# Minibinder design against a Pedobacter glucosidilyticus response regulator

Target, a response regulator from Pedobacter glucosidilyticus (possibly a single domain): MSKENISNAIWIVEDDPDDRLMLKEAFKEFNYIKPLVFFEDGEKIIEILKKKRHKPRPNLILLDLNMPKINGRQVLAFIKEHEKTKNIPVVIFTTSRSEQEKTDSLKMGASDFITKPYKFNEMLKIAGDLIKSYG

Starting binder: DPSSLEDALYGDLTEEEFRAYMQYLMQQAEEFINEYGDGDDDDDFARRIRSDFREQARMYYESRRQ

Co-folded model of the target and the binder:
């Protein structure tokens, strides 16, 4: 059976190594064996999404807004403005509690806006919900 | 077969099951790199993807070793 395609994975755009580690731990607690694809900056994910391949189709892009160089708002805009990528679900996962950033992100086409939790048990709940919805 | 692998990886893992899972994740890394990599460019991206997928396999094994 060779129907497995890495483009059906969850892609995560996150520059903070501690947050990447916490996400890895949370997803693996739920017996989620598929790879998580991490992008450490917004330039790289945009570069990958621009390629003319037919299948840049992750099931979900989990996107931090606060990144150096190209911030997550620019990444979200790119994804939602391009025909090949606009249908990829994007969930914002960031430290901000700003209602303005939430409203703006949803208007730009984000599927959800999640504020990063302080506690690991809350991260587990988020990971479980994301796996159920997108995994 | 990921479904079969998922069944085998439920609960505590043997070292044989860990090796199978590592092989699975490293194959996925190579397929991703082949799909999205540049043929003649710097492979920092490829190195990071391989390293990270290897780490993911180790993390999964450690959480289920006992």
């Amino acid at each position: 059976m060779s129907k497995e395609n890495i483009s059906n994975a969850i892609w995560i755009v996150e520059d903070d190594p501690d947050d990447r580690l916490m996400l890895k731990e949370a997803f693996k607690e739920f017996n989620y064996i598929k790879p998580l694809v991490f992008f450490e900056d917004g330039e790289k994910i945009i570069e990958i999404l621009k390629k003319k391949r037919h299948k840049p189709r992750p099931n979900l892009i989990l996107l931090d807004l606060n990144m150096p160089k190209i911030n997550g708002r620019q990444v979200l805009a790119f994804i939602k403005e391009h025909e090949k990528t606009k249908n990829i679900p994007v969930v914002i996962f960031t430290t901000s509690r700003s209602e303005q950033e939430k409203t703006d992100s949803l208007k730009m086409g984000a599927s959800d806006f999640i504020t990063k939790p302080y506690k690991f048990n809350e991260m587990l709940k988020i990971a479980g919900d994301l796996i159920k919805s997108y995994g | 077969d990921p479904s079969s692998l998922e069944d085998a990886l439920y609960g505590d893992l043997t070292e044989e099951e860990f090796r199978a899972y590592m092989q699975y994740l490293m194959q996925q890394a190579e397929e991703f790199i082949n799909e999205y990599g540049d043929g003649d460019d710097d492979d920092d991206f490829a190195r990071r993807i391989r390293s990270d997928f290897r780490e993911q396999a180790r993390m999964y094994y450690e959480s289920r070793r006992q």

All structures and binding outcomes here were computed, and none was checked by experiment.

## P2L and E31A

The P2L/E31A mutant's predicted affinity was about the same as that of the starting binder, which remained the incumbent. In the binder's first helix, P2 had rested against target E4, whereas leucine reached target I33 and K34. Position 31, in the second helix, stayed clear of the target with either side chain. Binder Y24 also settled against target P35, but these shifts brought no net gain.

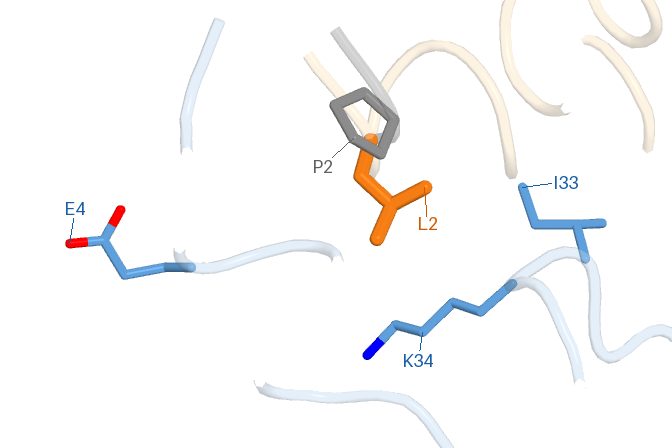
P2L near target E4, I33 and K34, with the old side chain gray, the new one orange and target residues blue. Each close-up shows one of several predicted models, with close polar atoms joined by dashes; the discussion ignores those that don't recur across predictions.

## Y24N and M59F

With Y24N and M59F in place, the binder was predicted to bind far worse, and the pair was dropped. Y24, in the second helix, had only grazed the target around P35. M59, in the third, had lain along target helix residues L21, K24 and E25. The mutant could not be placed reliably on the target, leaving no new contacts to read. A rigid ring may have fitted poorly where flexible methionine lay, or asparagine may have destabilized the binder's helix.

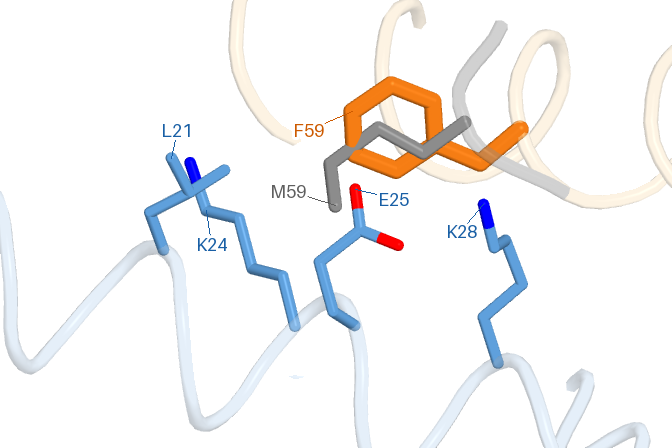
M59F with target L21, K24, E25 and K28.

## L25M and R47E

L25M and R47E together strengthened predicted binding, and this mutant became the incumbent. Methionine in the second helix kept leucine's contact with target P35, while position 47 in the third helix engaged the target neither before nor after. Binder Y24 gained contact with target P35 and binder F32 with target F39, although binder E6 and L9 left target I33. Flexible methionine may have let the second helix seat better, but an indirect effect of the charge reversal could not be excluded.

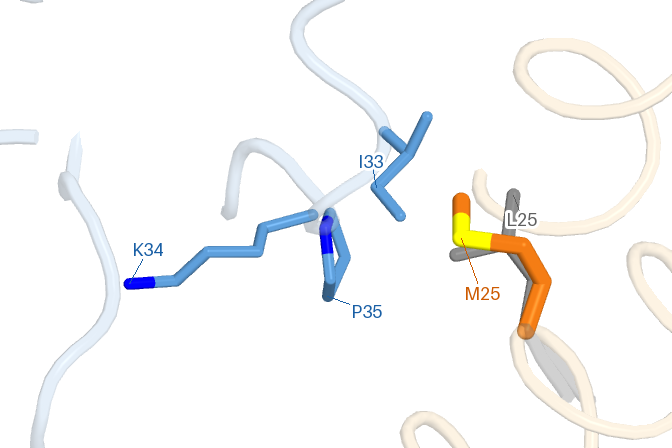
L25M beside target I33, K34 and P35.

## M25F and F45L

Against the incumbent, the M25F/F45L mutant lost on predicted affinity and was discarded. F25 touched target I33 as well as P35, and L45, in the third helix, kept phenylalanine's contacts with target K44 and I48. Binder L9 regained target I33. However, binder Y21 lost its hydrogen bond to the target I33 backbone, binder Y24 left target P35, and binder Q56 left target K28. The ring at 25 may have crowded its neighbors, or leucine may have filled site 45 less well.

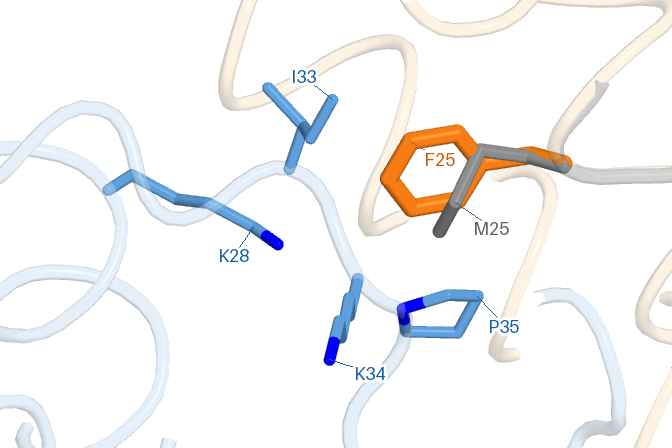
M25F among target K28, I33, K34 and P35.

## R48Y and Y60I

The R48Y/Y60I mutant's computed affinity roughly matched the incumbent's, so neither of these third-helix replacements was kept. Y48 preserved arginine's hydrogen bond to the target F38 backbone, lay against target F38 and E40, and hydrogen-bonded to E40. I60 retained target K28 but gave up tyrosine's contacts with target N31 and I33, including the hydrogen bond to N31. Gains at one site may have offset losses at the other, or both sites may simply have been tolerant.

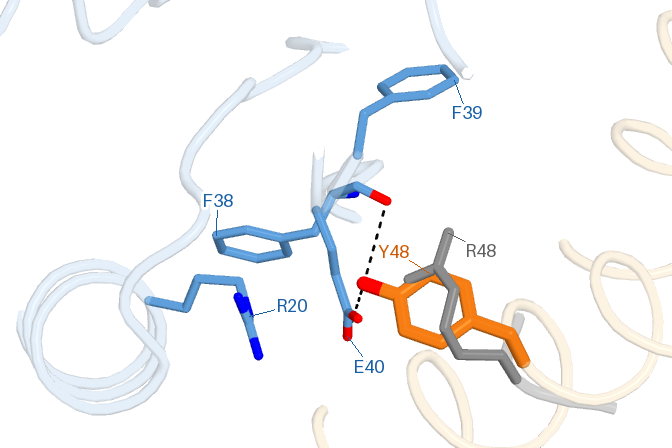
R48Y with target R20, F38, F39 and E40.

## Q27E and F53L

Carrying Q27E and F53L, the binder was expected to bind far worse, and the incumbent stayed. Position 27, in the second helix, had no lasting contact in either form. In the third helix, F53 had covered target P35 and the strand residue V37, but leucine reached only P35. Underfilling this hydrophobic patch seemed the likelier cause, though the added charge at 27 was not tested alone.

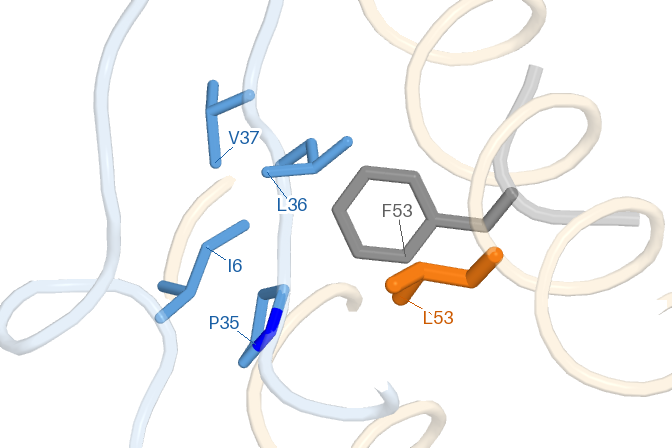
F53L facing target I6, P35, L36 and V37.

## Q56W and R64N

Q56W and R64N, both in the third helix, greatly weakened predicted binding and were rejected. Tryptophan kept glutamine's contacts with target K24, K28 and L36 and added F27 and Y32, but its hydrogen bond went to the backbone of target K34 instead of L36. R64 had hydrogen-bonded to target N31 and the K28 backbone, whereas asparagine only brushed N31.

Elsewhere, binder Y24 left target P35, binder F32 left target F39, and binder R48 lost its bond to the target F38 backbone, while binder E6 and L9 regained target I33. The bulky indole may have gained its own contacts by displacing the rest of the interface.

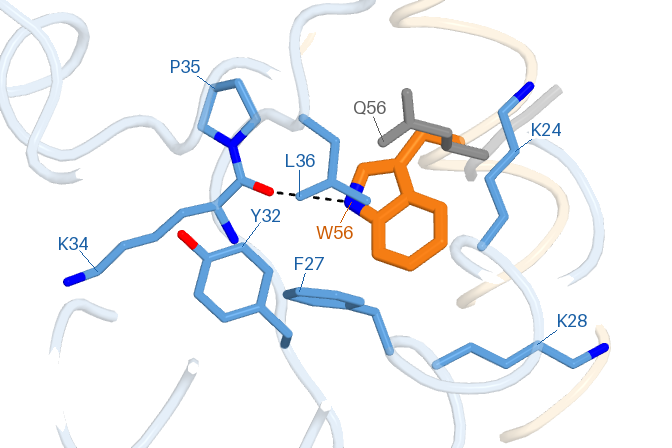
Q56W amid target K24, F27, K28, Y32, K34, P35 and L36.

## G37L and Y60M

Compared with the incumbent, the G37L/Y60M mutant won on predicted affinity and took its place, carrying L25M and R47E along. G37, in the loop after the second helix, had offered the target nothing, while leucine reached target I48. M60 stayed against target K28 and N31 without tyrosine's I33 contact or hydrogen bond to N31. Binder E6 and L9 returned to target I33. The new hydrophobic contact at 37 was an attractive explanation, although neither replacement was tested separately.

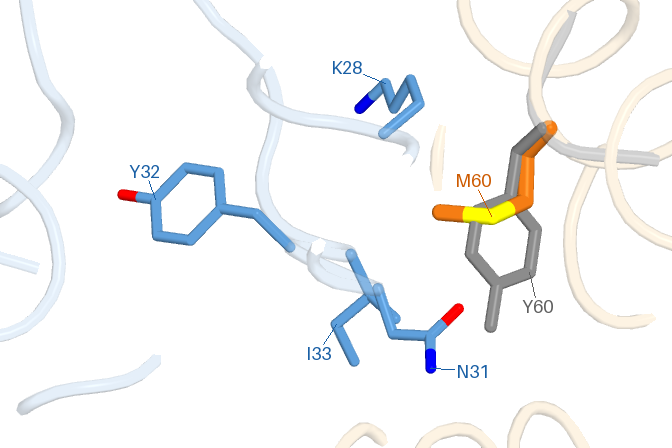
Y60M near target K28, N31, Y32 and I33.

## L9I and R64L

Predicted affinity for the L9I/R64L mutant was about level with the new incumbent's, and it was not adopted. In the first helix, isoleucine lost leucine's contact with target I33, and binder E6 also left that residue. L64 could not form arginine's hydrogen bond to target N31 and merely skimmed it, while binder M59 picked up target K28. The lost contacts apparently contributed little.

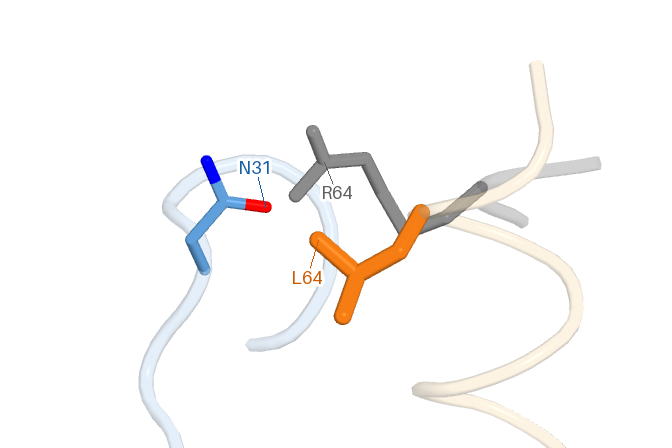
R64L next to target N31.

## P2L and N34S

With P2L and N34S, the binder was modelled as binding about equally well, so the incumbent stood. Proline had only grazed target I33, whereas leucine lay against target M1 and I33. N34, in the second helix, had been free of the target, and the backbone of S34 hydrogen-bonded to target R53. Both additions involved the interface's edge, which may explain their lack of effect.

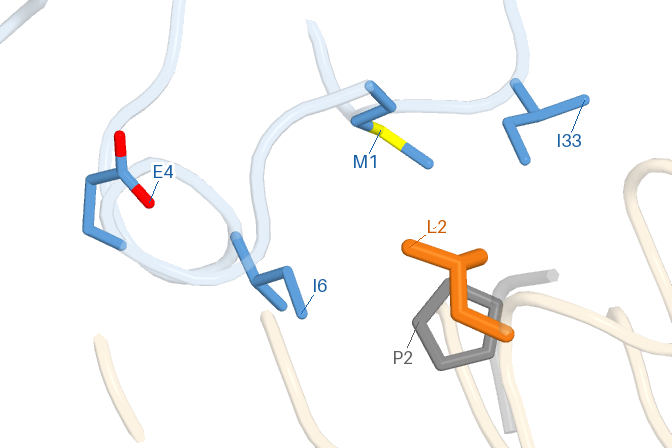
P2L with target M1, E4, I6 and I33.

## E31M and F32S

E31M and F32S sharply weakened predicted binding and were not retained. In the second helix, E31 had touched target I6, and F32 had sat against target I6, W11, V37 and F39. No trustworthy bound arrangement emerged for the mutant. Small, polar serine could hardly cover that hydrophobic surface. Since E31A had been tolerated in an earlier background, loss of the F32 ring was the more probable cause.

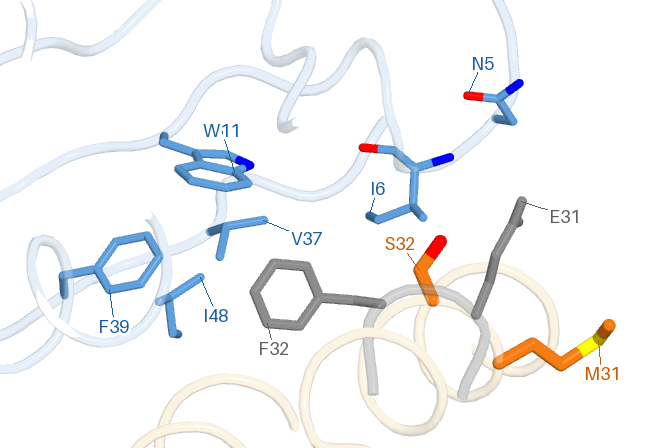
F32S and E31M laid onto the earlier design's pose, with target N5, I6, W11, V37, F39 and I48.

## L5V and N34S

Against the incumbent, the L5V/N34S mutant tied on predicted affinity and was set aside. In the first helix, L5 had made only glancing contact with target I33, and the shorter valine lost it. Position 34 did not engage the target before or after, suggesting that the bond to target R53 seen earlier with serine was not a dependable feature.

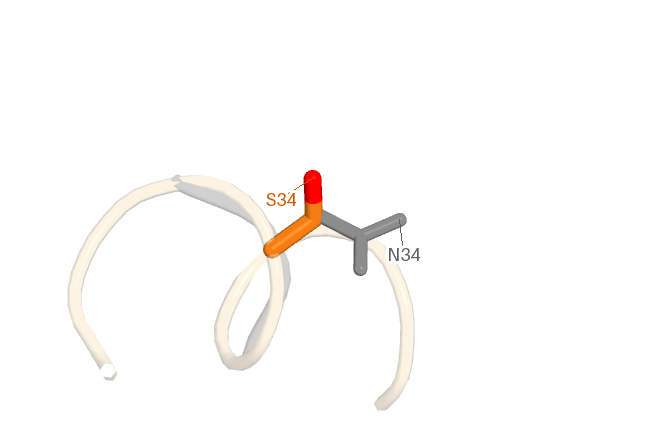
N34S, with no target residue close enough to be drawn.

## Y10K and D40E

The Y10K/D40E mutant appeared to have much the same computed affinity as the incumbent, which was retained. Tyrosine and lysine at first-helix position 10 both just brushed target N31. Neither acid at loop position 40 held a contact with the target. Even a large change in side-chain character seemed to matter little this far out.

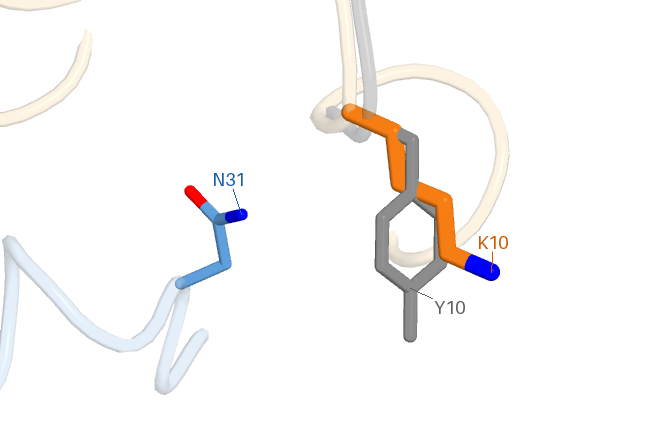
Y10K near target N31.

## L9M and R64K

With L9M and R64K, the binder was expected to bind about as before, and neither was carried forward. Methionine traded leucine's contact with target I33 for a faint one with target N31. Lysine, also long and positively charged, preserved arginine's hydrogen bond to target N31, although the earlier leucine mutant suggested that this bond was dispensable.

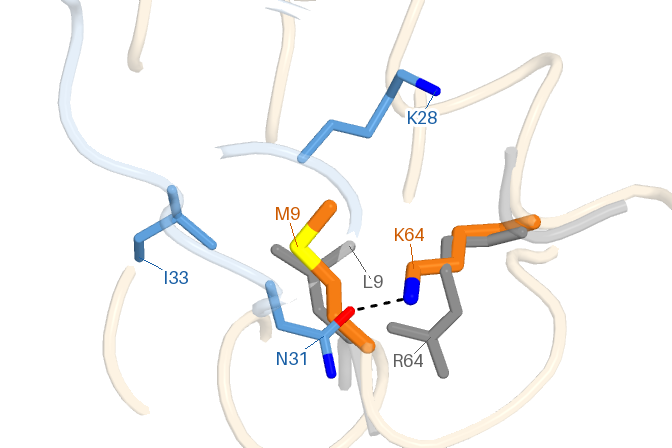
R64K and L9M with target K28, N31 and I33.

## D1S and P2L

D1S and P2L left predicted binding essentially as it was, and the incumbent held. The binder's first residue stayed off the target as either aspartate or serine. L2 firmed up proline's marginal contact with target I33, again without evident benefit.

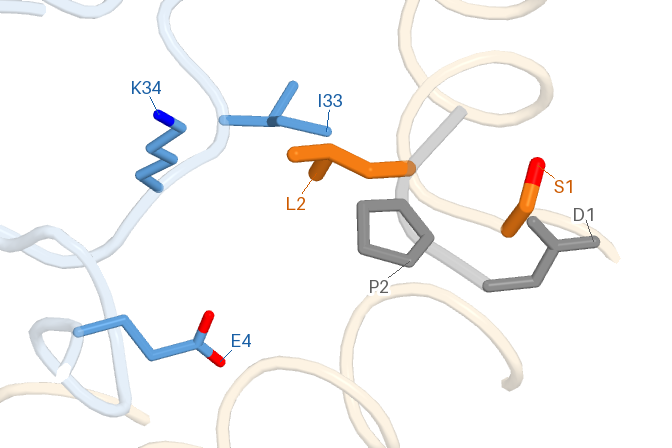
P2L and D1S with target E4, I33 and K34.

## P2L and L9M

Set against the incumbent, the P2L/L9M mutant drew level on predicted affinity and was passed over. L2 again leaned on target I33 more than proline had, and M9 kept leucine's I33 contact while adding target N31. Extra hydrophobic coverage of this target loop from the first helix apparently earned nothing.

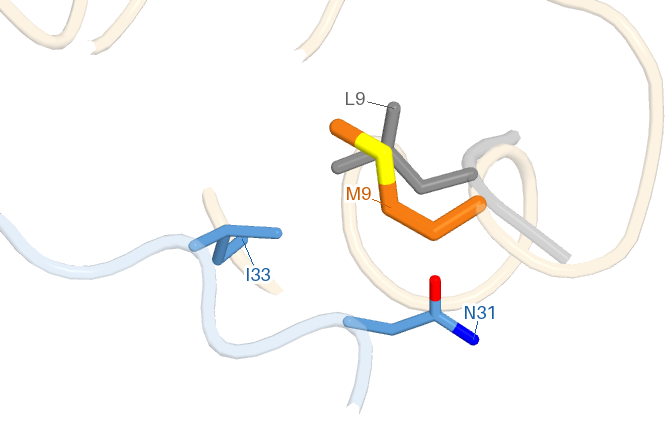
L9M beside target N31 and I33.

## L5V and D40E

The L5V/D40E mutant's modelled affinity was close to the incumbent's, so it was not kept. Valine again lost leucine's light touch on target I33, and position 40 remained unengaged. Binder E6 left target I33 and binder M59 gained target K28, with no apparent consequence.

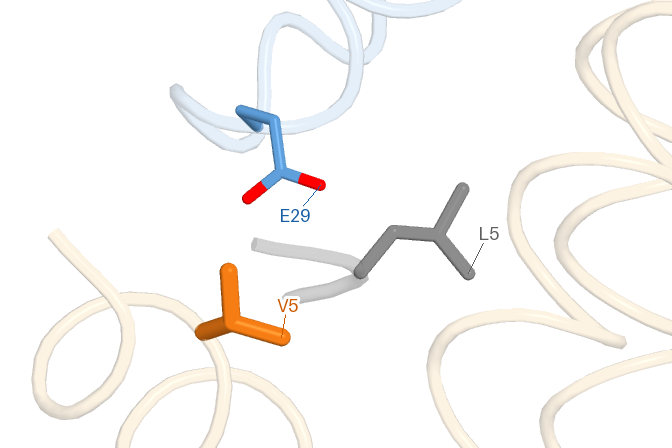
L5V near target E29, with the old binder laid onto the new pose.

## Final design

The best design carried L25M, G37L, R47E and Y60M. It had a confidently modelled interface and was predicted to bind better than the starting binder.

Final binder: DPSSLEDALYGDLTEEEFRAYMQYMMQQAEEFINEYLDGDDDDDFAERIRSDFREQARMMYESRRQ

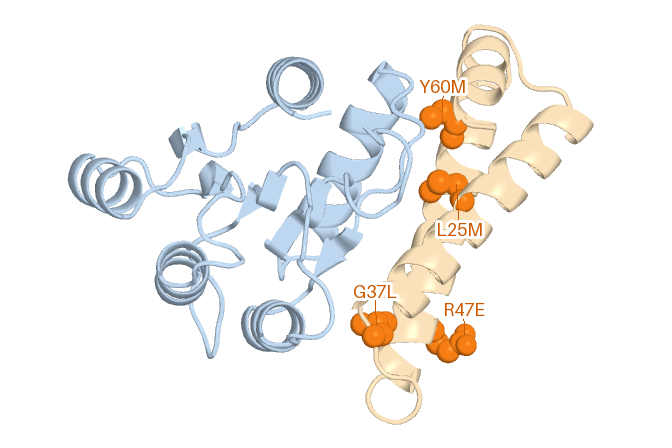
The whole final complex, with the target pale blue, the binder pale orange and side chains that differ from the start as orange spheres.

## What the predictions favored for this target

The predictions favored hydrophobic coverage of target I6, W11, P35, V37, F39 and I48, chiefly from the binder's second and third helices. Phenylalanines at binder positions 32 and 53 appeared central, with Y36 and F45 extending the aromatic surface. The improved mutants brought flexible methionines at 25 and 60, a leucine at 37 that reached target I48, and a glutamate at 47 outside the interface. These arrived in pairs, so their individual contributions remained uncertain.

Around that core, the model placed binder Y21 and Q56 in hydrogen bonds with the target backbone at I33 and L36, and binder M59 along the target helix. Acidic binder residues met basic target ones: D52 and E55 paired with K24, D38 with K51 and R53, and D42 with K44 and K51. Of these positions, only 56 and 59 were varied.

The predictions argued against shrinking binder F32 or F53, and against larger aromatics at 25, 56 or 59. Y24N, F45L and R64N also deserved caution, since each appeared only in a losing pair. The first helix and positions 34 and 40 tolerated every replacement tried, but added contacts there brought no predicted gain.